The binder covers the N-terminal tail of its target, the short helix that follows, and the face of a neighbouring β-sheet. The target is the nascent polypeptide-associated complex protein from the TACK group of archaea. All structures and binding effects here come from computation, and none is an experimental finding.

Target sequence: MKKISSRELRRMIKKMGIESMEQLDIEYVEFHYKDGRITRIVNPNVSKIVVAGNTTYQIVGEEEDIEKEEVKEFPEEDIKLVMEQANVDREIAIKALELTNGDIAEAILALKEGGLSGK

Starting binder, a 90-residue minibinder: SEEEVYLIPVDEDEISETIKMDDGDELVVEVKMDDEYVYVDTEVKGKKQRIRKPKKEKVQIATFDLPNYKIIIIVGNLDGEFVVIIIILN

Backbone model:
């Protein structure tokens, strides 16, 4: 084991292909999982590291579960009806139902009038 | 603003090093190597961390955040030799 200078460190970092290492000033990080779970890390320690053109983020902090207050589950039949009548995908149909508090007719009308369309 | 940097060449299958911290604690670094991985085990103040770096990857970096200092661990390859770099920020 050797103690080395800051100049030697920089040379070694360059030779290893580390292009940058920076600390990001981030308030929070959220993970939105494919199964619908959401977790949050508040005041995380976030490092951005670029090696050989590949960017990696290292995140350190305490993770907490967040309830999906804004996600209401609607009957599958209601979602399908909105999808079919407004000719939209499932995610758009769900968003329309959320905005209309489960009112199928209003959700369909809003989508047909272009109020929610991503299309 | 003051950094100390240590280089540990991985020239054996098992290496153990100890770095004395400014507050009197000891950072224990154990390096092990097999056909597929370089392992770096670090311990300070009873807290342990393991890096398992595949030999095929160019570099892995880990951090240890403690109240009085930050430790950055870089596991990489220089000129065909595996190395461990320990950066201590006081």
């Amino acid at each position: 084991m050797k103690k080395i200078s800051s100049r030697e460190l920089r040379r070694m970092i360059k030779k290893m292909g580390i292009e940058s290492m920076e600390q990001l000033d981030i308030e929070y990080v959220e993970f939105h999982y494919k199964d619908g779970r959401i977790t949050r890390i508040v005041n995380p320690n976030v490092s951005k590291i670029v090696v050989a053109g590949n960017t990696t983020y290292q995140i350190v902090g305490e993770e907490e579960d967040i309830e999906k207050e804004e996600v209401k589950e609607f009957p599958e039949e209601d979602i399908k009806l909105v999808m079919e009548q407004a000719n939209v995908d499932r995610e758009i149909a769900i968003k329309a139902l959320e905005l209309t508090n489960g009112d199928i007719a209003e959700a369909i009308l809003a989508l047909k009038e272009g109020g929610l369309s991503g299309k | 603003s003051e950094e100390e940097v240590y280089l540990i060449p991985v020239d054996e299958d098992e290496i153990s090093e100890t770095i004395k911290m400014d507050d009197g604690d000891e950072l224990v670094v154990e390096v092990k190597m097999d056909d597929e991985y370089v392992y770096v085990d670090t311990e300070v103040k009873g807290k342990k961390q393991r890096i398992r770096k595949p030999k095929k990857e160019k570099v892995q970096i880990a951090t240890f955040d403690l109240p009085n200092y930050k430790i950055i661990i870089i596991v990489g390859n220089l000129d065909g030799e595996f190395v461990v770099i320990i950066i201590i920020l006081n």

At the start, the binder's first strand pairs with the backbone of target Lys2 and Ile4. Its last two strands meet the helix at target Leu9, Met12 and Met16, while its sixth strand lies against the sheet. Every mutation is in the binder, and each trial is built on and compared with the best design so far.

Problem: In trial 1, what do Glu3→Asp, Ile61→Arg and Leu78→Ala do to binding?

Solution: Predicted binding is essentially unchanged. Arg61 keeps isoleucine's packing and adds hydrogen bonds to target Gln23 and Ser47. However, Asp3 loses the hydrogen bond to target Ser6, and Ala78 no longer reaches target Met12 or Met16. Gains and losses may cancel, and the starting design stays.

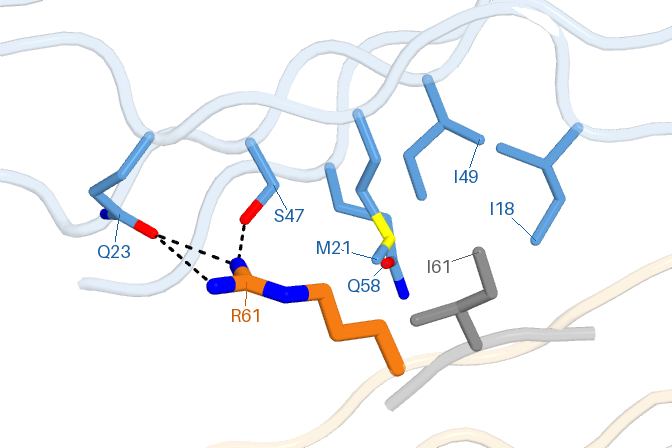
Ile61→Arg near target Met21, Gln23, Ser47, Ile49 and Gln58, with the old side chain gray, the new one orange and target residues blue. Throughout, dashed lines are the polar contacts of just the one model drawn; only those that persist from model to model count as bonds in the text.

Problem: Trial 2 makes Val5→Ile, Leu7→Ser, Leu78→Ala and Ile85→Val. Is this a stronger binder, a weaker one, or no change?

Solution: No real change is predicted. Ile5 and Ser7 preserve the strand pairing, which uses backbone atoms. The smaller Ala78 and Val85 give up helix contacts, but binder Val83 now meets target Met16, perhaps compensating.

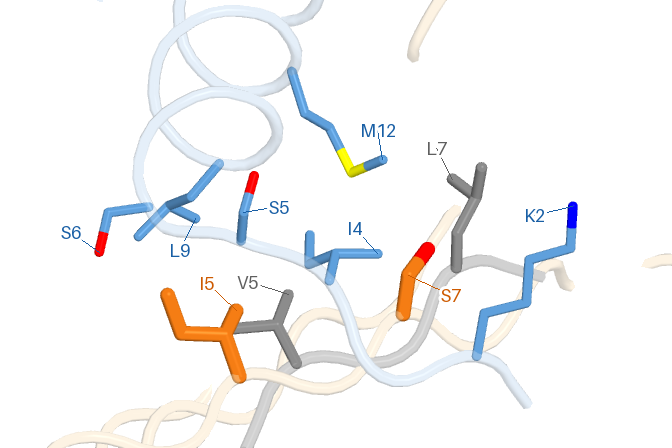
Val5→Ile and Leu7→Ser beside target Lys2, Ile4, Leu9 and Met12.

Problem: For trial 3, tell me what Tyr6→Leu, Lys70→Arg and Ile72→Val do to affinity.

Solution: They leave predicted affinity about level. Leu6 rests on target Met1 and Lys3 as tyrosine does, suggesting that the ring is dispensable. Binder positions 70 and 72 at most graze the sheet, before and after.

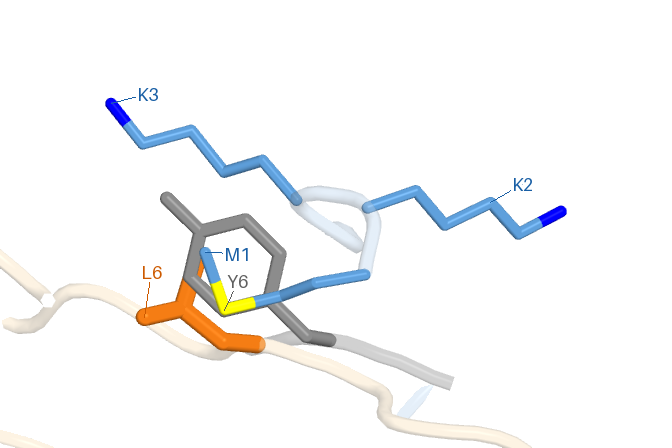
Tyr6→Leu beside target Met1, Lys2 and Lys3.

Problem: Is trial 4, with Glu4→Asp, Val59→Ile, Lys70→Arg and Leu78→Phe, a gain or a loss?

Solution: Seemingly a wash in the model. Asp4 forms a salt bridge with target Lys3, and Arg70 settles against target Gln23. Ile59 and Phe78 keep their predecessors' partners, while binder Ile74 and Ile85 each lose a hydrophobic contact with the helix.

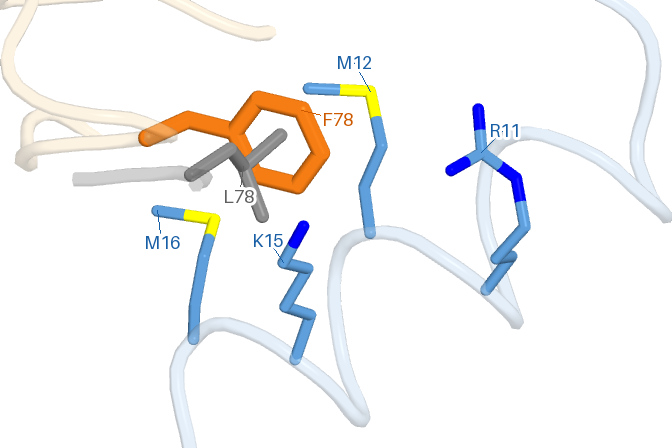
Leu78→Phe near target Met12, Lys15 and Met16.

Problem: Does trial 5, with Glu4→Tyr, Ile74→Gln and Ile85→Trp, improve on the best design so far?

Solution: No, predicted binding declines sharply, and the binder cannot be placed reliably. In the starting design, both isoleucines touch target Met16, and Ile85 also meets target Leu9 and Met12. A polar amide and a bulky ring plausibly disrupt this greasy patch, though no single mutation can be blamed.

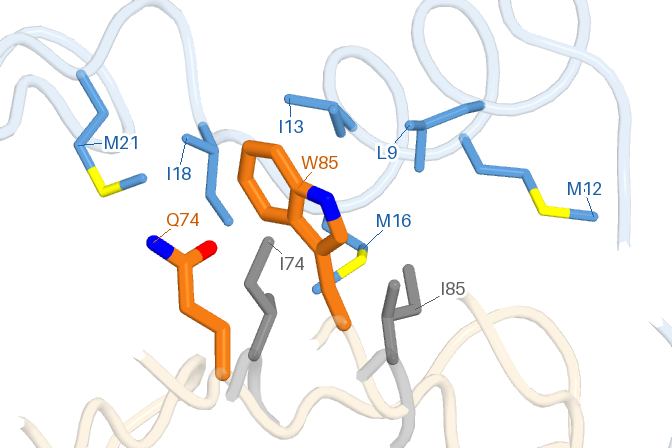
Ile85→Trp and Ile74→Gln with target Leu9, Met12, Ile13 and Met16.

Problem: True or false: trial 6, with Val5→Ile, Thr42→Ser, Lys70→Thr and Leu78→Val, outperforms the best design so far.

Solution: False, it is predicted to underperform. Ile5 adds contact with target Ser6, but Val78 loses target Met12, and binder Leu7 slips off target Ile4. Thr70 only brushes target Asn45, and position 42 makes no lasting contact either way. Thinner hydrophobic packing may be the cost.

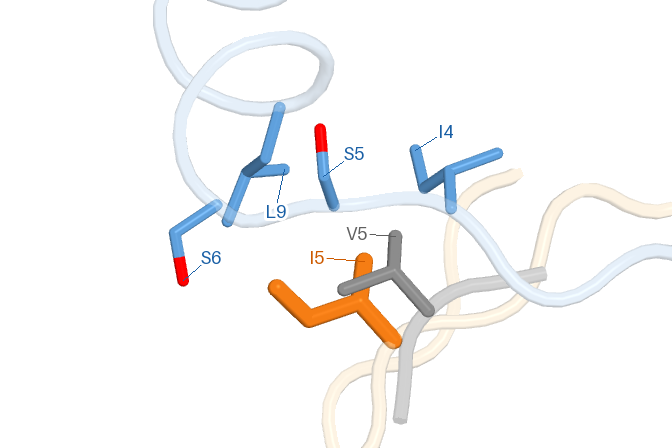
Val5→Ile beside target Ile4, Ser6 and Leu9.

Problem: In trial 7, what consequence do Val5→Ile, Asp65→Val, Lys70→Thr and Leu78→Val have for binding?

Solution: Predicted binding becomes stronger, and all four mutations are carried forward. Val65 keeps aspartate's contact with target Asn45 and adds target Val60, which binder Thr63 now touches too. Thr70 hydrogen-bonds to target Asn45, and Val78 retains leucine's helix contacts.

Trial 6 shares three of these mutations, so the difference points to Val65, although that trial also changes position 42, away from the interface. Valine favors β-strands and probably makes a better neighbour for target Val60 than a charged group does.

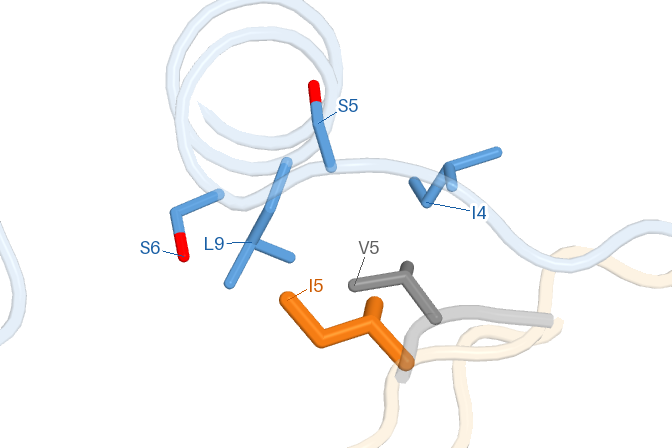
Val5→Ile with target Ile4, Ser5, Ser6 and Leu9.

Problem: Sort trial 8, with Leu7→Ile, Ile8→Ala, Val59→Gln and Asn77→Glu, as stronger, weaker or unchanged.

Solution: Unchanged, by prediction, so the trial 7 design stays. Ile7 keeps the strand pairing, and Ala8 still touches target Met1. Gln59 holds on to target Ile18 and hydrogen-bonds to the backbone of target Met16, while position 77 remains peripheral.

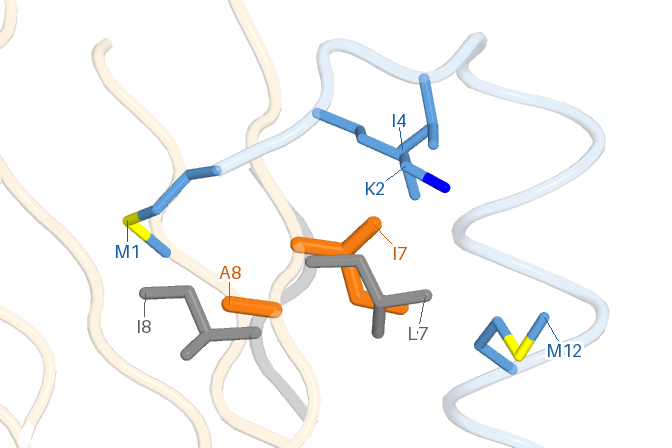
Leu7→Ile and Ile8→Ala beside target Met1, Lys2, Ile4 and Met12.

Problem: Tell me how Tyr6→Arg, Val59→Glu and Val65→Ala affect affinity in trial 9.

Solution: They lower predicted affinity greatly, and the binder shifts position. Arg6 loses target Met1 and Lys3, Glu59 trades target Ile18 for Met16, and Ala65 leaves target Asn45 and Val60. The backbone bond from binder Ile5 to target Ile4 also breaks. Charges beside target Lys3 and Ile18 may be unwelcome, but three parts of the interface change at once.

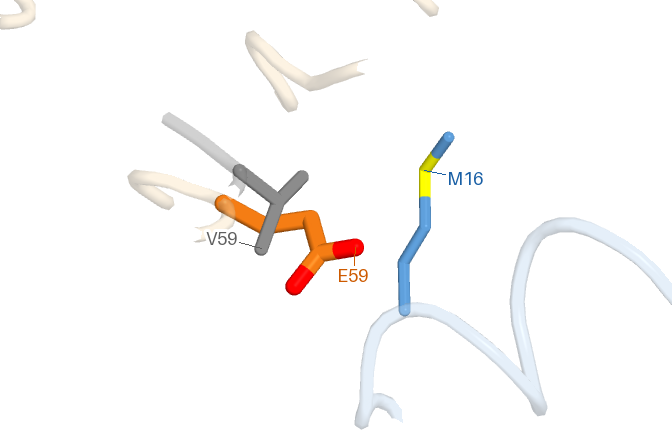
Val59→Glu near target Met16, with the old binder laid onto the new pose.

Problem: Would you call trial 10, with Val59→Phe, Val65→Tyr and Ile87→Met, a gain or a loss?

Solution: A loss, according to the model. Phe59 adds target Met16 and Val51, Met87 adds target Met21, and Tyr65 keeps valine's partners. Yet binder Ile61 loses its packing and backbone hydrogen bond with target Gln58. The larger side chains may prop the sheets apart.

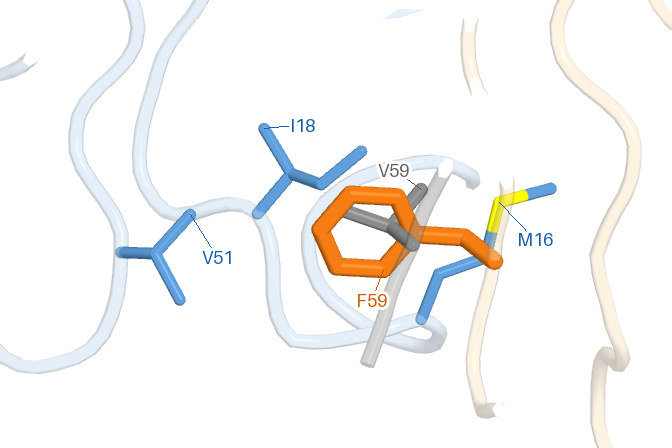
Val59→Phe among target Met16, Ile18 and Val51.

Problem: Has binding improved in trial 11, with Glu3→Met, Arg52→Lys, Lys53→Tyr and Val65→Gln?

Solution: No, predicted binding has declined. Met3 cannot keep glutamate's hydrogen bond to target Ser6, and Lys52 and Tyr53 make no lasting contact. Gln65 still touches target Val60 and hydrogen-bonds to target Asn45, so the contacts explain the decline only poorly.

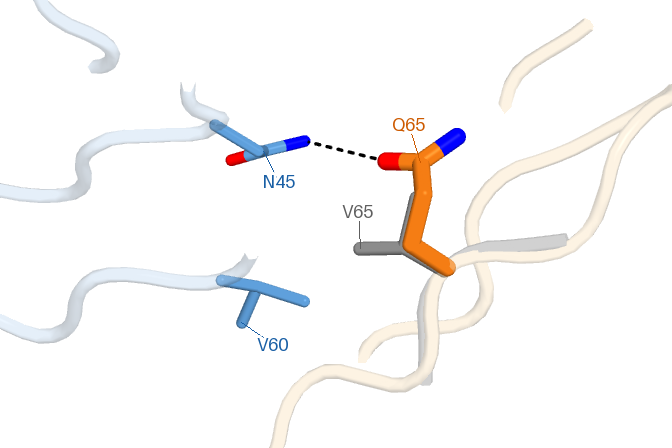
Val65→Gln beside target Asn45 and Val60.

Problem: True or false: Ile8→Ala, Ile72→Arg and Leu89→Glu in trial 12 beat the best design so far.

Solution: True, the variant is predicted to outperform it, and all three mutations are kept. Where Ile72 only grazes target Gln23, Arg72 lies against target Met21 and hydrogen-bonds to target Gln23 and Ser47. A long hydrocarbon stem with a polar tip suits this mixed surface. Ala8 and Glu89 both reduce contact, making arginine the likeliest contributor, though it is not tested alone.

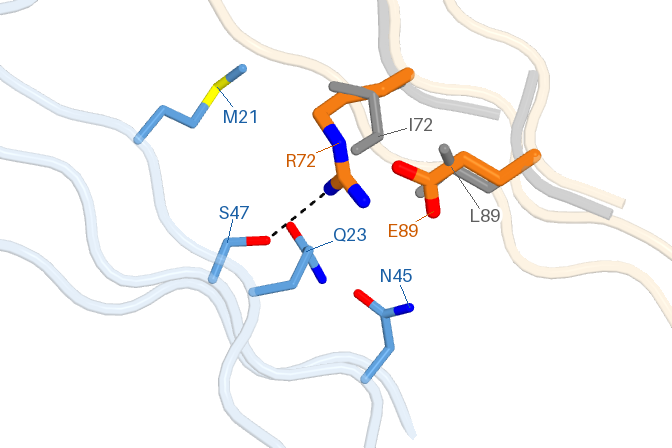
Ile72→Arg and Leu89→Glu near target Met21, Gln23, Asn45 and Ser47.

Problem: In trial 13, what happens to binding with Ala8→Leu, Pro9→Asp, Arg72→Tyr and Ile85→Asn?

Solution: Predicted binding becomes weaker. Leu8 gains contact with target Met1 as Asp9 loses it. Tyr72 hydrogen-bonds to target Gln23 and Asn45 but gives up target Met21 and Ser47. Asn85 loses target Met16 and sets a polar group against target Leu9, probably a poor match.

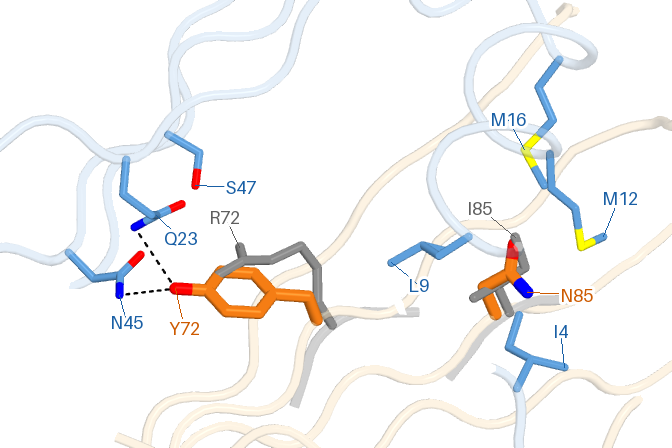
Arg72→Tyr and Ile85→Asn with target Leu9, Met16, Gln23, Asn45 and Ser47.

Problem: Which bin suits trial 14, with Glu3→Gln, Tyr6→Met and Ala8→Val: stronger, weaker or no change?

Solution: No appreciable change is predicted, so the trial 12 design stays. Gln3 hydrogen-bonds to target Ser6, Met6 keeps tyrosine's partners, and Val8 rests on target Met1. Extra contacts along the tail seem to buy little.

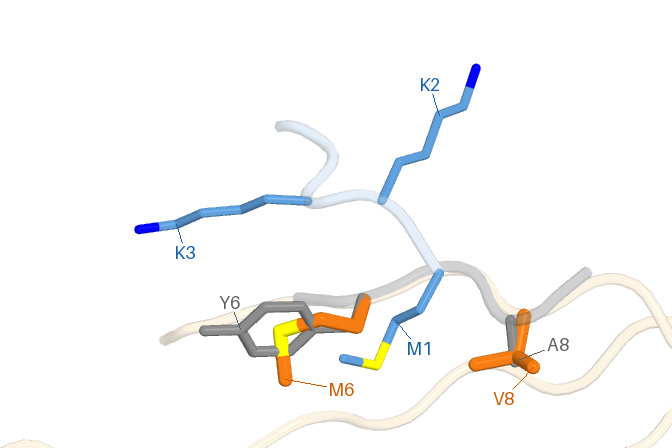
Tyr6→Met and Ala8→Val beside target Met1, Lys2 and Lys3.

Problem: For trial 15, tell me what Ala8→Ile, Thr63→Val, Val65→Asp and Glu89→Leu do to affinity.

Solution: They lower predicted affinity. Val63 resembles threonine in shape but lacks the hydroxyl that bonds to target Gln58. Asp65 loses target Asn45 and puts a charge beside target Val60. These changes probably outweigh Ile8's contact with target Met1, while Leu89 has no steady partner.

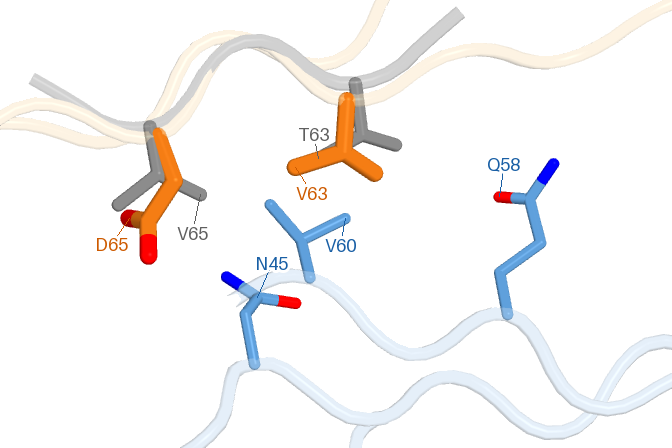
Thr63→Val and Val65→Asp facing target Asn45, Gln58 and Val60.

Problem: Is trial 16, with Asp22→Asn, Lys58→Glu, Thr63→Ile and Val65→Leu, a gain or a loss?

Solution: Seemingly a loss in the model. Leu65 keeps valine's partners, and position 22 stays off the interface. Ile63 again sacrifices the hydrogen bond to target Gln58, and Glu58 largely lets go of target Val51. Together with trial 15, this suggests that the threonine hydroxyl matters.

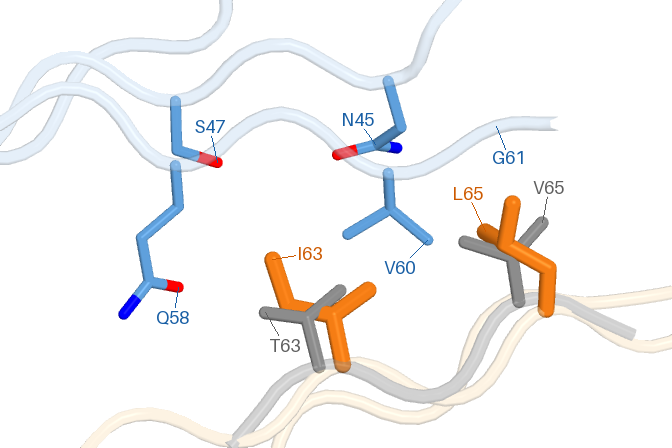
Thr63→Ile and Val65→Leu near target Asn45, Gln58 and Val60.

Problem: Does trial 17, with Tyr6→Met, Val59→His and Arg72→Phe, bind better than the best design so far?

Solution: No, predicted binding falls steeply. Phe72 touches target Met21 and Ser47 but cannot make arginine's hydrogen bonds. His59 keeps valine's partners, and Met6 moves from target Met1 and Lys3 to Lys2. Since Met6 is tolerated in trial 14, suspicion falls on the two new rings.

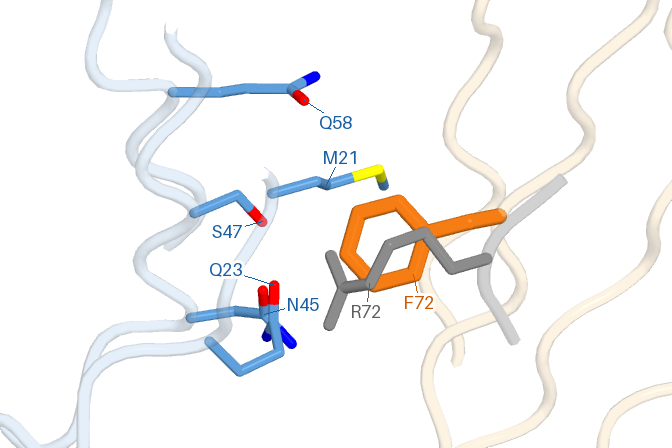
Arg72→Phe near target Met21, Gln23 and Ser47.

Problem: True or false: trial 18, with Pro9→Ala, Asp22→Asn, Lys53→Gln and Ile74→Leu, outperforms the best design so far.

Solution: False, it is predicted to underperform. Ala9 loses target Met1, and Asn22 and Gln53 make no steady contact. Leu74 keeps target Met16 but swaps target Met21 for Ile13, while binder Arg72 also loses target Met21. Side-chain shape may matter here even when size is unchanged.

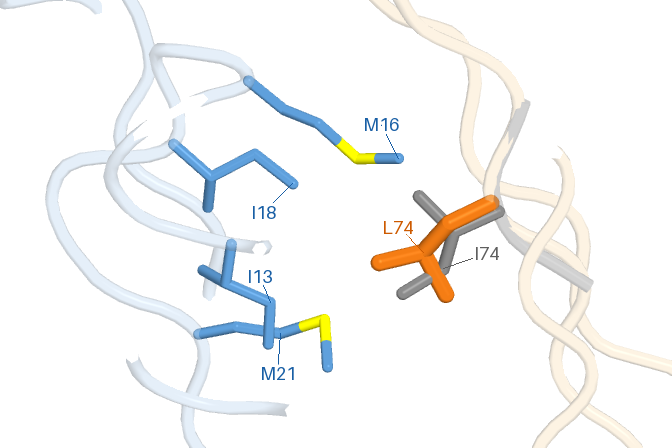
Ile74→Leu among target Ile13, Met16, Ile18 and Met21.

The best design overall comes from trial 12 and is predicted to bind far better than the start, with a confidently modelled interface. It carries Val5→Ile, Asp65→Val, Lys70→Thr and Leu78→Val from trial 7, plus Ile8→Ala, Ile72→Arg and Leu89→Glu.

Final binder: SEEEIYLAPVDEDEISETIKMDDGDELVVEVKMDDEYVYVDTEVKGKKQRIRKPKKEKVQIATFVLPNYTIRIIVGNVDGEFVVIIIIEN

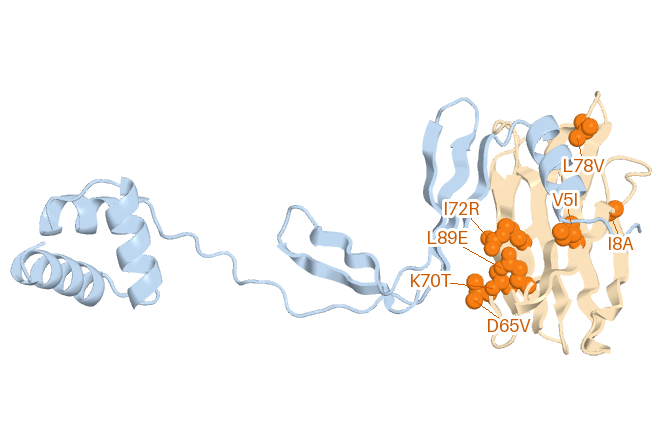
The whole final complex, with the target pale blue, the binder pale orange and side chains that differ from the start as orange spheres.

Along this target's tail, the predictions favor backbone pairing through binder positions 5 and 7, with an uncharged, largely hydrophobic residue at 6. Against the helix, they favor aliphatic side chains, with isoleucine at binder positions 74, 85 and 87 and valine at 83. Position 78 is more forgiving of size.

On the sheet, they favor mixed chemistry: a compact valine at binder position 65 against target Val60, threonine at 63 bonding to target Gln58, and arginine at 72 spanning target Met21, Gln23 and Ser47. Binder Val59 and Ile61 cover target Ile18, Val51 and Ile49.

Because mutations come in groups, the warnings are inferences. The predictions argue against polar or very bulky residues at binder positions 74 and 85, rings at 59 and 72, charges at 6, 59 and 65, and losing the hydroxyl at 63. They favor side chains that match the local shape and chemistry, since extra contacts alone often bring no predicted gain.